Scientist: The target is an HNH endonuclease signature motif containing protein from Lactiplantibacillus, with this sequence: MRMKVCRMSGCNELVSYEQENPFCAKHASCYKPRPYQHYNKWERKQLSKDYNHNYRDKEANAFYHSVAWRKLSRVAKERAYMTCECCGHTALGKGKLVVDHITPRRIDKRKQLDSNNLWVLCYSCHYWKGQLEQDIYEDGDENFISNLDVATQWNKESCREWILAHKH

The starting nanobody, numbered sequentially along its chain, is: EVQLVESGGGLVQPGGSLRLSCTTSTSIRRLLSTGWYRQAPGKQRELVASIIGFSTIKYADSMKGRFTISRDNARNTVFLEMNNLTTEDTAVYYCNALLGRSSSGGKSYWGQGTQVTVSS

Predicted complex (target, then binder):
Amino acid sequence: MRMKVCRMSGCNELVSYEQENPFCAKHASCYKPRPYQHYNKWERKQLSKDYNHNYRDKEANAFYHSVAWRKLSRVAKERAYMTCECCGHTALGKGKLVVDHITPRRIDKRKQLDSNNLWVLCYSCHYWKGQLEQDIYEDGDENFISNLDVATQWNKESCREWILAHKH
Amino acid sequence: EVQLVESGGGLVQPGGSLRLSCTTSTSIRRLLSTGWYRQAPGKQRELVASIIGFSTIKYADSMKGRFTISRDNARNTVFLEMNNLTTEDTAVYYCNALLGRSSSGGKSYWGQGTQVTVSS
């Protein structure tokens, strides 16, 4: 039986290739089959957005399942001794830590396998890193490119200081 | 909305000094970054110096230790101290700030600019 990975980004569950719903049991409710209909201009714009997000999800899923990433991620966690590199708390039990990119993949894919661009975070610090990334790399007006040179000056230390100031 | 007002530009002789000020309409502690850019005639805008987060300071390599960025949180003001100026420093200097908006993404704000002219 041919298998494929669940469509949810970051999910490693396998589903049958013949399964119409491309999501695993945990994410099955995310499937929204589209009936035939005519779409207006606004609706077509929304469908185009959905297609772009799905493409990015597939690319990211392939990267995070790659042999190179799995090896590098495992080494990073082992070297961290179950300790968050931002706040210093030791996480007990597997799966309580994530390996994250200091500079996100969407900003500079050349660094996606650079061990100097990785750090191990607890879920709380990872959440706040995500909030910071939205603020420094995304602009609701979609003119963030004009400020990219400032955004790329954020480093591990400045991110850590910001996260610690907001994590309470 | 954040408003940025620059001051301190002007005409100065080579070797001279100027101090630029940028006053923000919001608390400077709310800003993810603040900084100075410059644009000379016919050239692209370039970074001069920035304060990233709370304490990280970055200078463009070309400033060679002649410029110092600092801030006064009580006055919501960012400064650029420029020393040993040369004619290559002639430009319009712009203040920039990045405000964090969480799920809405960041928003960048620019001042109107202040002219710095270095000539003998």
């Amino acid at each position: 039986m041919r298998m494929k990975v669940c469509r949810m980004s970051g999910c490693n569950e396998l589903v049958s290739y013949e399964q119409e719903n491309p999501f695993c049991a945990k994410h099955a409710s995310c499937y929204k089959p589209r009936p035939y209909q005519h779409y207006n201009k606004w609706e077509r714009k929304q469908l185009s957005k959905d297609y772009n997000h799905n493409y990015r999800d597939k690319e990211a899923n392939a990267f995070y399942h790659s042999v190179a990433w799995r090896k590098l991620s495992r080494v990073a966690k082992e070297r961290a001794y179950m300790t968050c590199e931002c706040c210093g708390h030791t996480a007990l039990g597997k799966g309580k830590l994530v390996v994250d990119h200091i500079t996100p993949r969407r900003i500079d894919k050349r660094k996606q396998l650079d061990s100097n661009n990785l750090w191990v975070l607890c879920y709380s610090c990872h959440y706040w890193k995500g909030q910071l990334e939205q603020d420094i790399y995304e602009d609701g007006d979609e003119n963030f490119i004009s400020n990219l040179d400032v955004a790329t000056q954020w480093n591990k230390e400045s991110c850590r200081e910001w996260i610690l100031a907001h994590k309470h | 909305e954040v408003q940025l007002v620059e001051s301190g530009g002007g005409l100065v002789q080579p070797g001279g000094s100027l101090r630029l000020s940028c006053t923000t309409s919001t608390s400077i502690r709310r800003l993810l970054s603040t900084g100075w850019y410059r644009q000379a005639p016919g050239k692209q805008r370039e970074l001069v110096a920035s304060i990233i987060g709370f304490s990280t300071i970055k200078y463009a390599d070309s400033m060679k230790g002649r410029f110092t960025i600092s801030r006064d949180n009580a006055r919501n003001t960012v400064f650029l101290e420029m020393n040993n100026l040369t004619t290559e420093d002639t430009a319009v200097y712009y203040c920039n700030a990045l405000l964090g908006r969480s799920s809405s993404g960041g928003k960048s704000y620019w001042g109107q600019g202040t002219q710095v002219t270095v000539s003998s």

Colleague: All structures and binding effects here are computed predictions, not experimental measurements.

Scientist: What does G53A+K58N+S102G+S104R do to the starting nanobody?

Colleague: It brings a predicted gain and becomes the template. In the binder's CDR2, Ala53 packs against target Trp154 and Glu161, where glycine only grazed Trp154. Binder Asn58 hydrogen-bonds to the backbone of target Gln153, a residue the lysine rested against. In CDR3, Gly102 keeps a backbone hydrogen bond to target Asp135, and Arg104 gains one to the backbone of target Gly140. A closer fit in both loops may help, but no single mutation can take the credit.

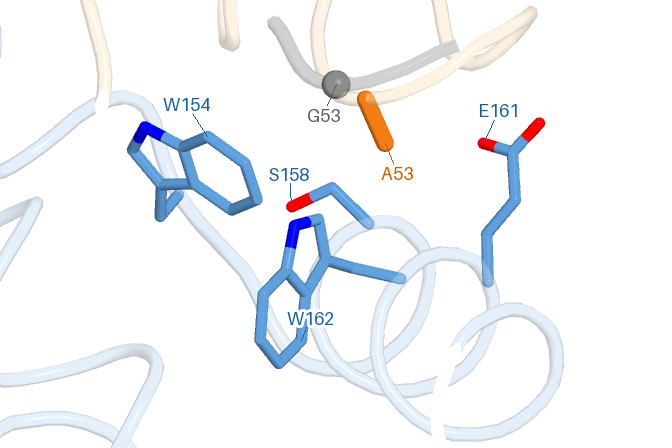
G53A is shown with target Trp154, Ser158, Glu161 and Trp162; close-ups have the old side chain gray, the new one orange and target residues blue. Here and below, any dashes link polar atoms that lie close in one sampled model; the text counts only contacts that most of the models share.

Scientist: What about G106S, in CDR3?

Colleague: The modelled interaction gets weaker, so the template stays. Binder Gly106 makes backbone-to-backbone hydrogen bonds with target Gln134, Asp135 and Glu138. Serine keeps only Asp135 as a partner, the pose shifts, and binder Arg101 loses its salt bridge to target Asp139. Having no side chain probably lets glycine bring the loop's backbone close to the target's.

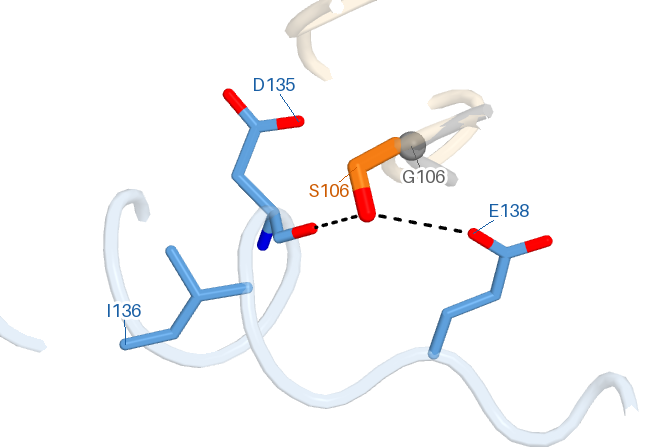
G106S is shown with target Asp135, Ile136 and Glu138, the old binder laid onto the new pose.

Scientist: And L98H+R101G+G105L+G106S, all in CDR3?

Colleague: That is a predicted loss, and we keep the template. Binder His98 trades leucine's packing on target Ile136 for contacts with Asn147 and Val150, while binder Leu105 settles against target Asp139 and Gly140. However, removing binder Arg101 costs its salt bridges to target Asp139 and Asp141 and its backbone bond to Asp135. G106S is already unfavorable alone, so the effects of the others remain unclear.

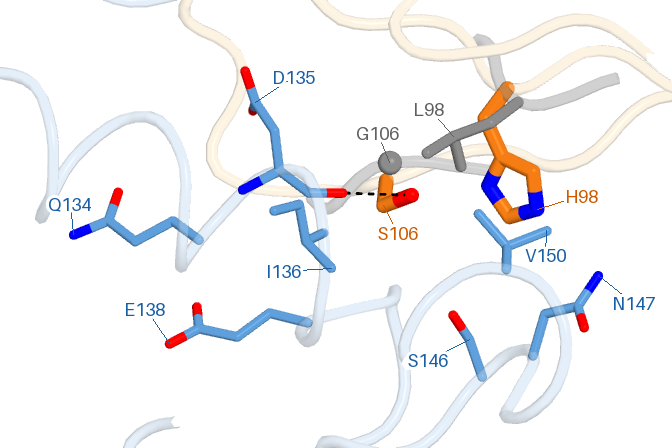
G106S and L98H are shown with target Gln134, Asp135, Ile136, Glu138, Ser146, Asn147 and Val150.

Scientist: How does G106V fare?

Colleague: It gives a large predicted loss and is dropped. The complex has no reliable pose, so I can't describe new contacts. Valine branches right beside the backbone and plausibly fits even less well than serine where binder Gly106 approaches the target.

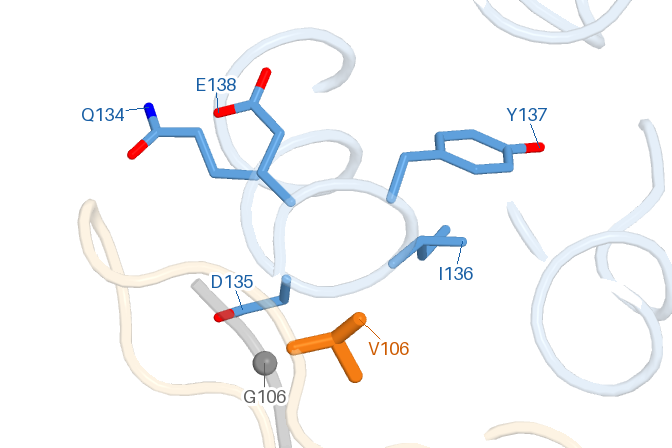
G106V is laid onto the earlier design's pose, with target Gln134, Asp135, Ile136, Tyr137 and Glu138.

Scientist: What happens with G102R?

Colleague: Predicted binding is about the same, and the template stands. Binder residue 102 keeps its backbone hydrogen bond to target Asp135, although neighboring Arg101 loses its salt bridge to target Asp141. Serine, glycine and arginine all make that backbone bond, which suggests there is room for a side chain here.

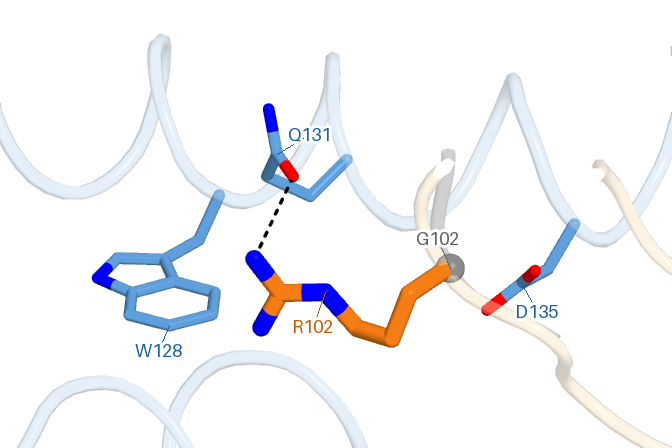
G102R is shown with target Trp128, Gln131 and Asp135.

Scientist: Does R104A change anything?

Colleague: The modelled interaction is essentially unchanged, so Arg104 stays. Alanine has no consistent target contact, giving up the backbone bond to target Gly140, and binder Arg101 loses its salt bridge to target Asp139. Those contacts appear dispensable in this design.

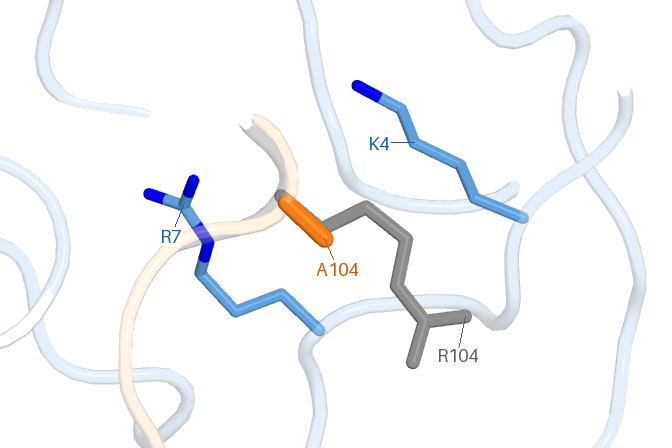
R104A is shown with target Lys4 and Arg7, the old binder laid onto the new pose.

Scientist: What comes of G102P+S108D?

Colleague: A predicted loss, which leaves the template in place. The binder adopts a different pose, and neither new residue holds a contact. Binder Gly102 had bonded to target Asp135, and binder Ser108 to target Asn147. Proline lacks a backbone NH to donate, and aspartate brings negative charge toward an acidic surface. Either could be responsible.

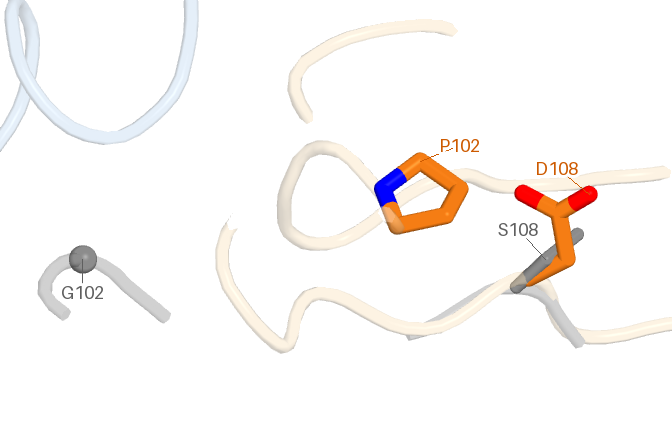
S108D and G102P are shown with the old binder laid onto the new pose and no target residue close enough to draw.

Scientist: How about L32N+N58Q, in CDR1 and CDR2?

Colleague: The modelled interaction gets much weaker, and neither mutation is kept. Binder Leu32 packs against target Asp135, Trp154 and Trp162. Asparagine hydrogen-bonds to Asp135 and still touches Trp154, but loses Trp162. The longer binder Gln58 loses the bond to the backbone of target Gln153, and the pose shifts. A polar residue may suit those tryptophans poorly, though the two mutations can't be separated.

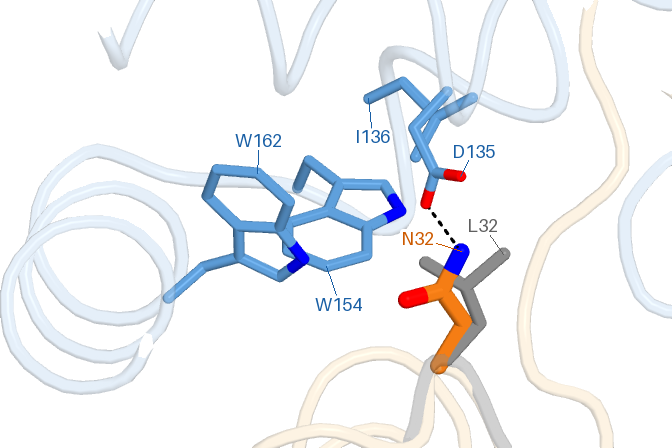
L32N is shown with target Asp135, Ile136, Trp154 and Trp162, the old binder laid onto the new pose.

Scientist: And L32H+S33N+L98Y+S103E?

Colleague: The predicted loss is large, so the template is unchanged. No dependable pose emerges. In the template, binder Leu32 meets the target's tryptophans and binder Leu98 packs on target Ile136, while the two serines only brush the surface. Replacing Leu32 may again matter, but every one of these mutations could contribute.

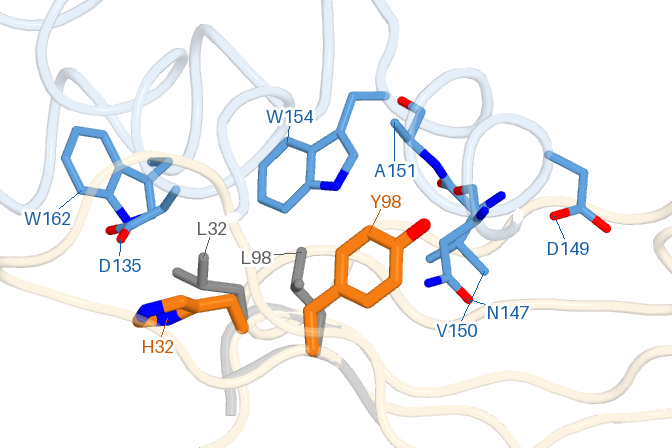
L32H and L98Y are laid onto the earlier design's pose, with target Asp135, Asn147, Asp149, Val150, Ala151, Trp154 and Trp162.

Scientist: What does S103G do alone?

Colleague: The modelled interaction gets stronger, making this the new template. Binder Ser103 only skimmed target Gln134, whereas Gly103 makes a backbone hydrogen bond to target Asp135, as Arg104 now does too. Glycine's flexibility probably helps CDR3 curl around that aspartate. Elsewhere, binder Phe54 gains packing on target Trp162, while some contacts go, including binder Arg45's salt bridge to target Asp149.

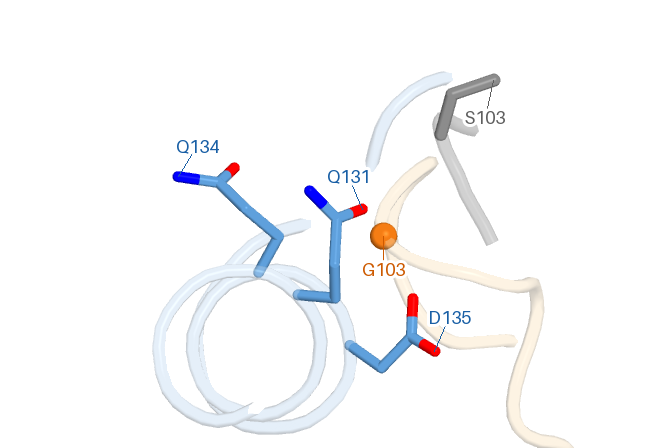
S103G is shown with target Gln131, Gln134 and Asp135.

Scientist: What about T56V, in CDR2?

Colleague: There is no real predicted change, so threonine stays. Binder Val56 packs on target Glu157 and Ser158, where threonine made only glancing contacts. Other contacts come and go, with binder Ala53 losing its packing on target Trp162, so the changes may cancel out.

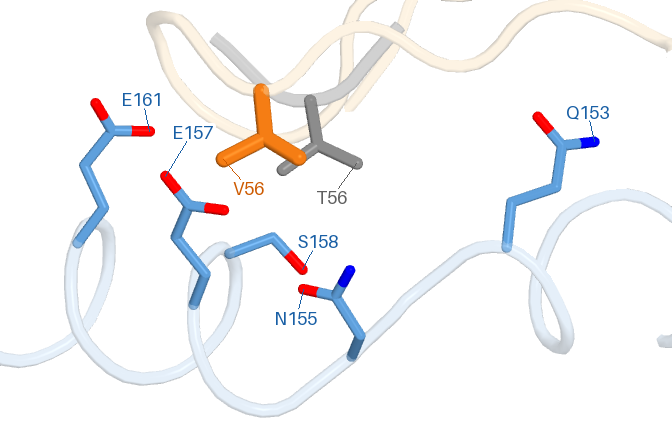
T56V is shown with target Gln153, Asn155, Glu157, Ser158 and Glu161.

Scientist: How does R29V+L32F+G105A+S108H turn out?

Colleague: It comes out as a predicted loss and isn't carried forward. Binder Phe32 keeps leucine's partners and adds target Leu132 and Ile136, and binder His108 reaches target Asn143 and Ile145. But binder Val29 drops arginine's hydrogen bonds to target Ala165 and His166, and binder residues 103, 104 and 105 lose their backbone bonds to target Asp135. The extra packing seemingly fails to make up for that loosened loop.

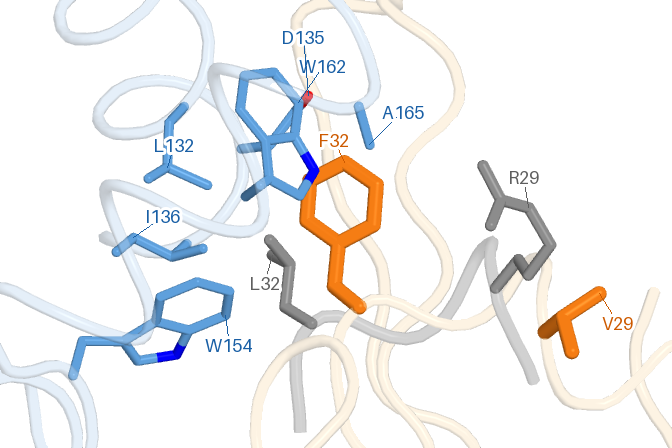
L32F and R29V are shown with target Leu132, Asp135, Ile136, Trp154, Trp162 and Ala165.

Scientist: And R29N+L98N?

Colleague: This pair yields a predicted gain and becomes the template. In CDR1, binder Asn29 gives up arginine's hydrogen bonds and just grazes target Trp162 and His166. Binder residue 98 moves its faint contacts from target Asp135 and Ile136 to Ser146 and Val150, and binder Ile52 gains packing on Val150. These contacts don't readily explain the gain, though it suggests Arg29's bonds are not essential.

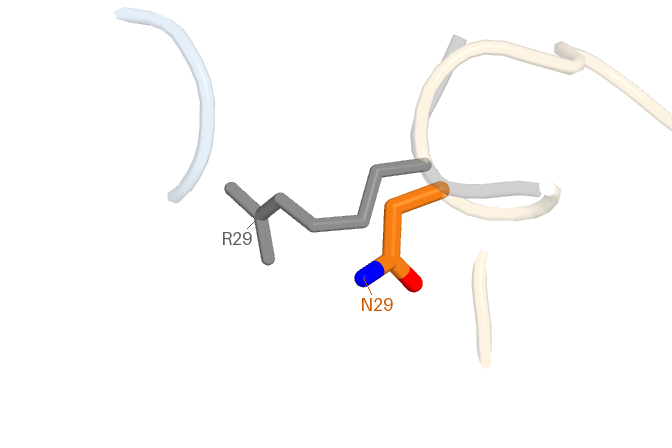
R29N is shown with the old binder laid onto the new pose and no target residue close enough to draw.

Scientist: What is the effect of L31M+G105P?

Colleague: Modelled binding weakens sharply, and the template holds. Binder Leu31 touched target Trp162 only lightly, and methionine makes no lasting contact. Binder Pro105 loses glycine's backbone bond to target Asp135. The pose shifts, costing CDR2 contacts with target Val150, Gln153 and Trp162. A rigid proline with no NH is the likelier cause, but it isn't tested alone.

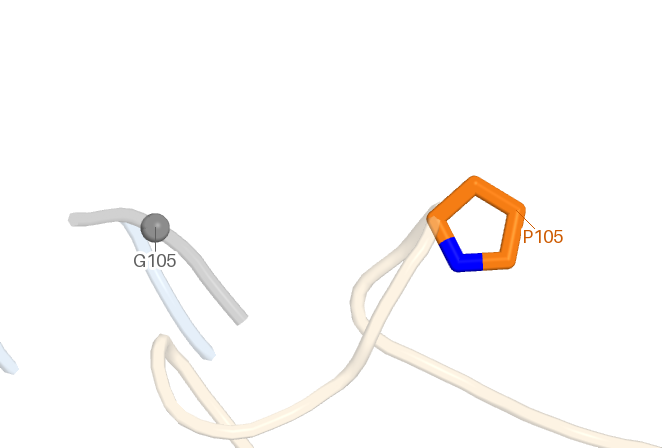
G105P is shown with the old binder laid onto the new pose and no target residue close enough to draw.

Scientist: What about R30K+S50D+I52L+F54Y?

Colleague: That design shows a large predicted loss and is set aside. It has no trustworthy pose. In the template, binder Arg30 hardly touches the target, but binder Ser50 bonds to target Gln153, Ile52 packs on target Val150, Gln153, Trp154 and Ser158, and Phe54 lies against target Glu161, Trp162 and Ala165. Changing charge and shape together probably disrupts this close fit.

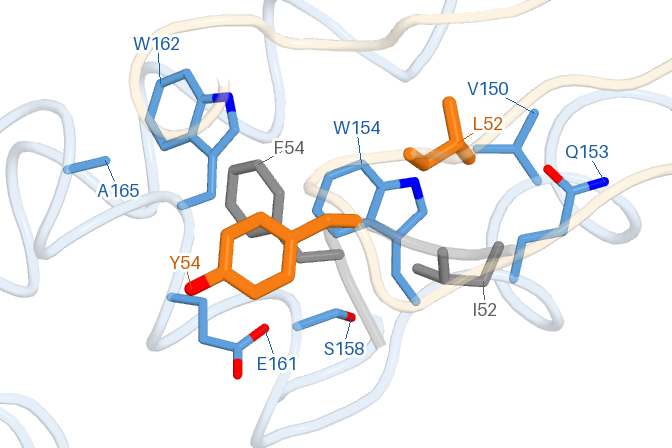
F54Y and I52L are shown with target Val150, Gln153, Trp154, Ser158, Glu161, Trp162 and Ala165.

Scientist: Which design is best overall?

Colleague: The one carrying R29N+G53A+K58N+L98N+S102G+S103G+S104R. It shows a large predicted gain over the start, with a confidently modelled interface: EVQLVESGGGLVQPGGSLRLSCTTSTSINRLLSTGWYRQAPGKQRELVASIIAFSTINYADSMKGRFTISRDNARNTVFLEMNNLTTEDTAVYYCNANLGRGGRGGKSYWGQGTQVTVSS

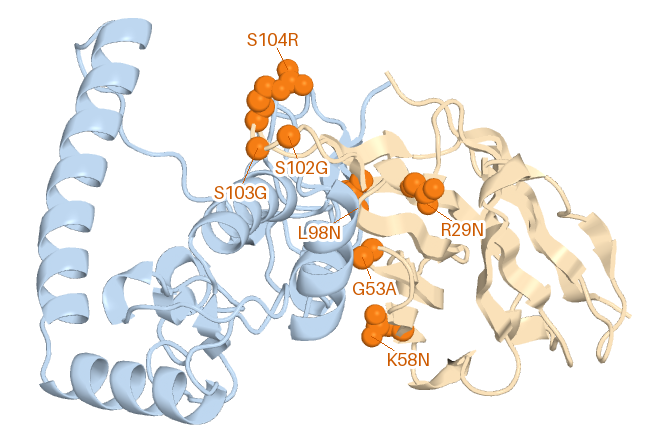
The whole final complex has the target in pale blue, the binder in pale orange and side chains that differ from the start as orange spheres.

Scientist: So what does this target want from a binder?

Colleague: The predictions favor a flexible CDR3 whose backbone, from residue 101 to 106, hydrogen-bonds to target Asp135. Glycine at binder positions 103 and 106 has the clearest support, while 102 and 104 tolerate other side chains. Positively charged binder Arg101 and Lys107 pair with target Asp141.

They also favor hydrophobic binder Leu32, Ile52, Ala53 and Phe54 around target Trp154 and Trp162. Small polar residues complete the interface, with binder Ser50 and Asn58 bonding to target Gln153, Ser55 to target Glu161, and Ser108 to target Ser146.

Above all, the predictions argue against a side chain at binder position 106. With less certainty, since these mutations come in combinations, they discourage proline at 102 or 105, polar residues at 32, added acidic residues facing the target, and reshaping several CDR2 contacts at once.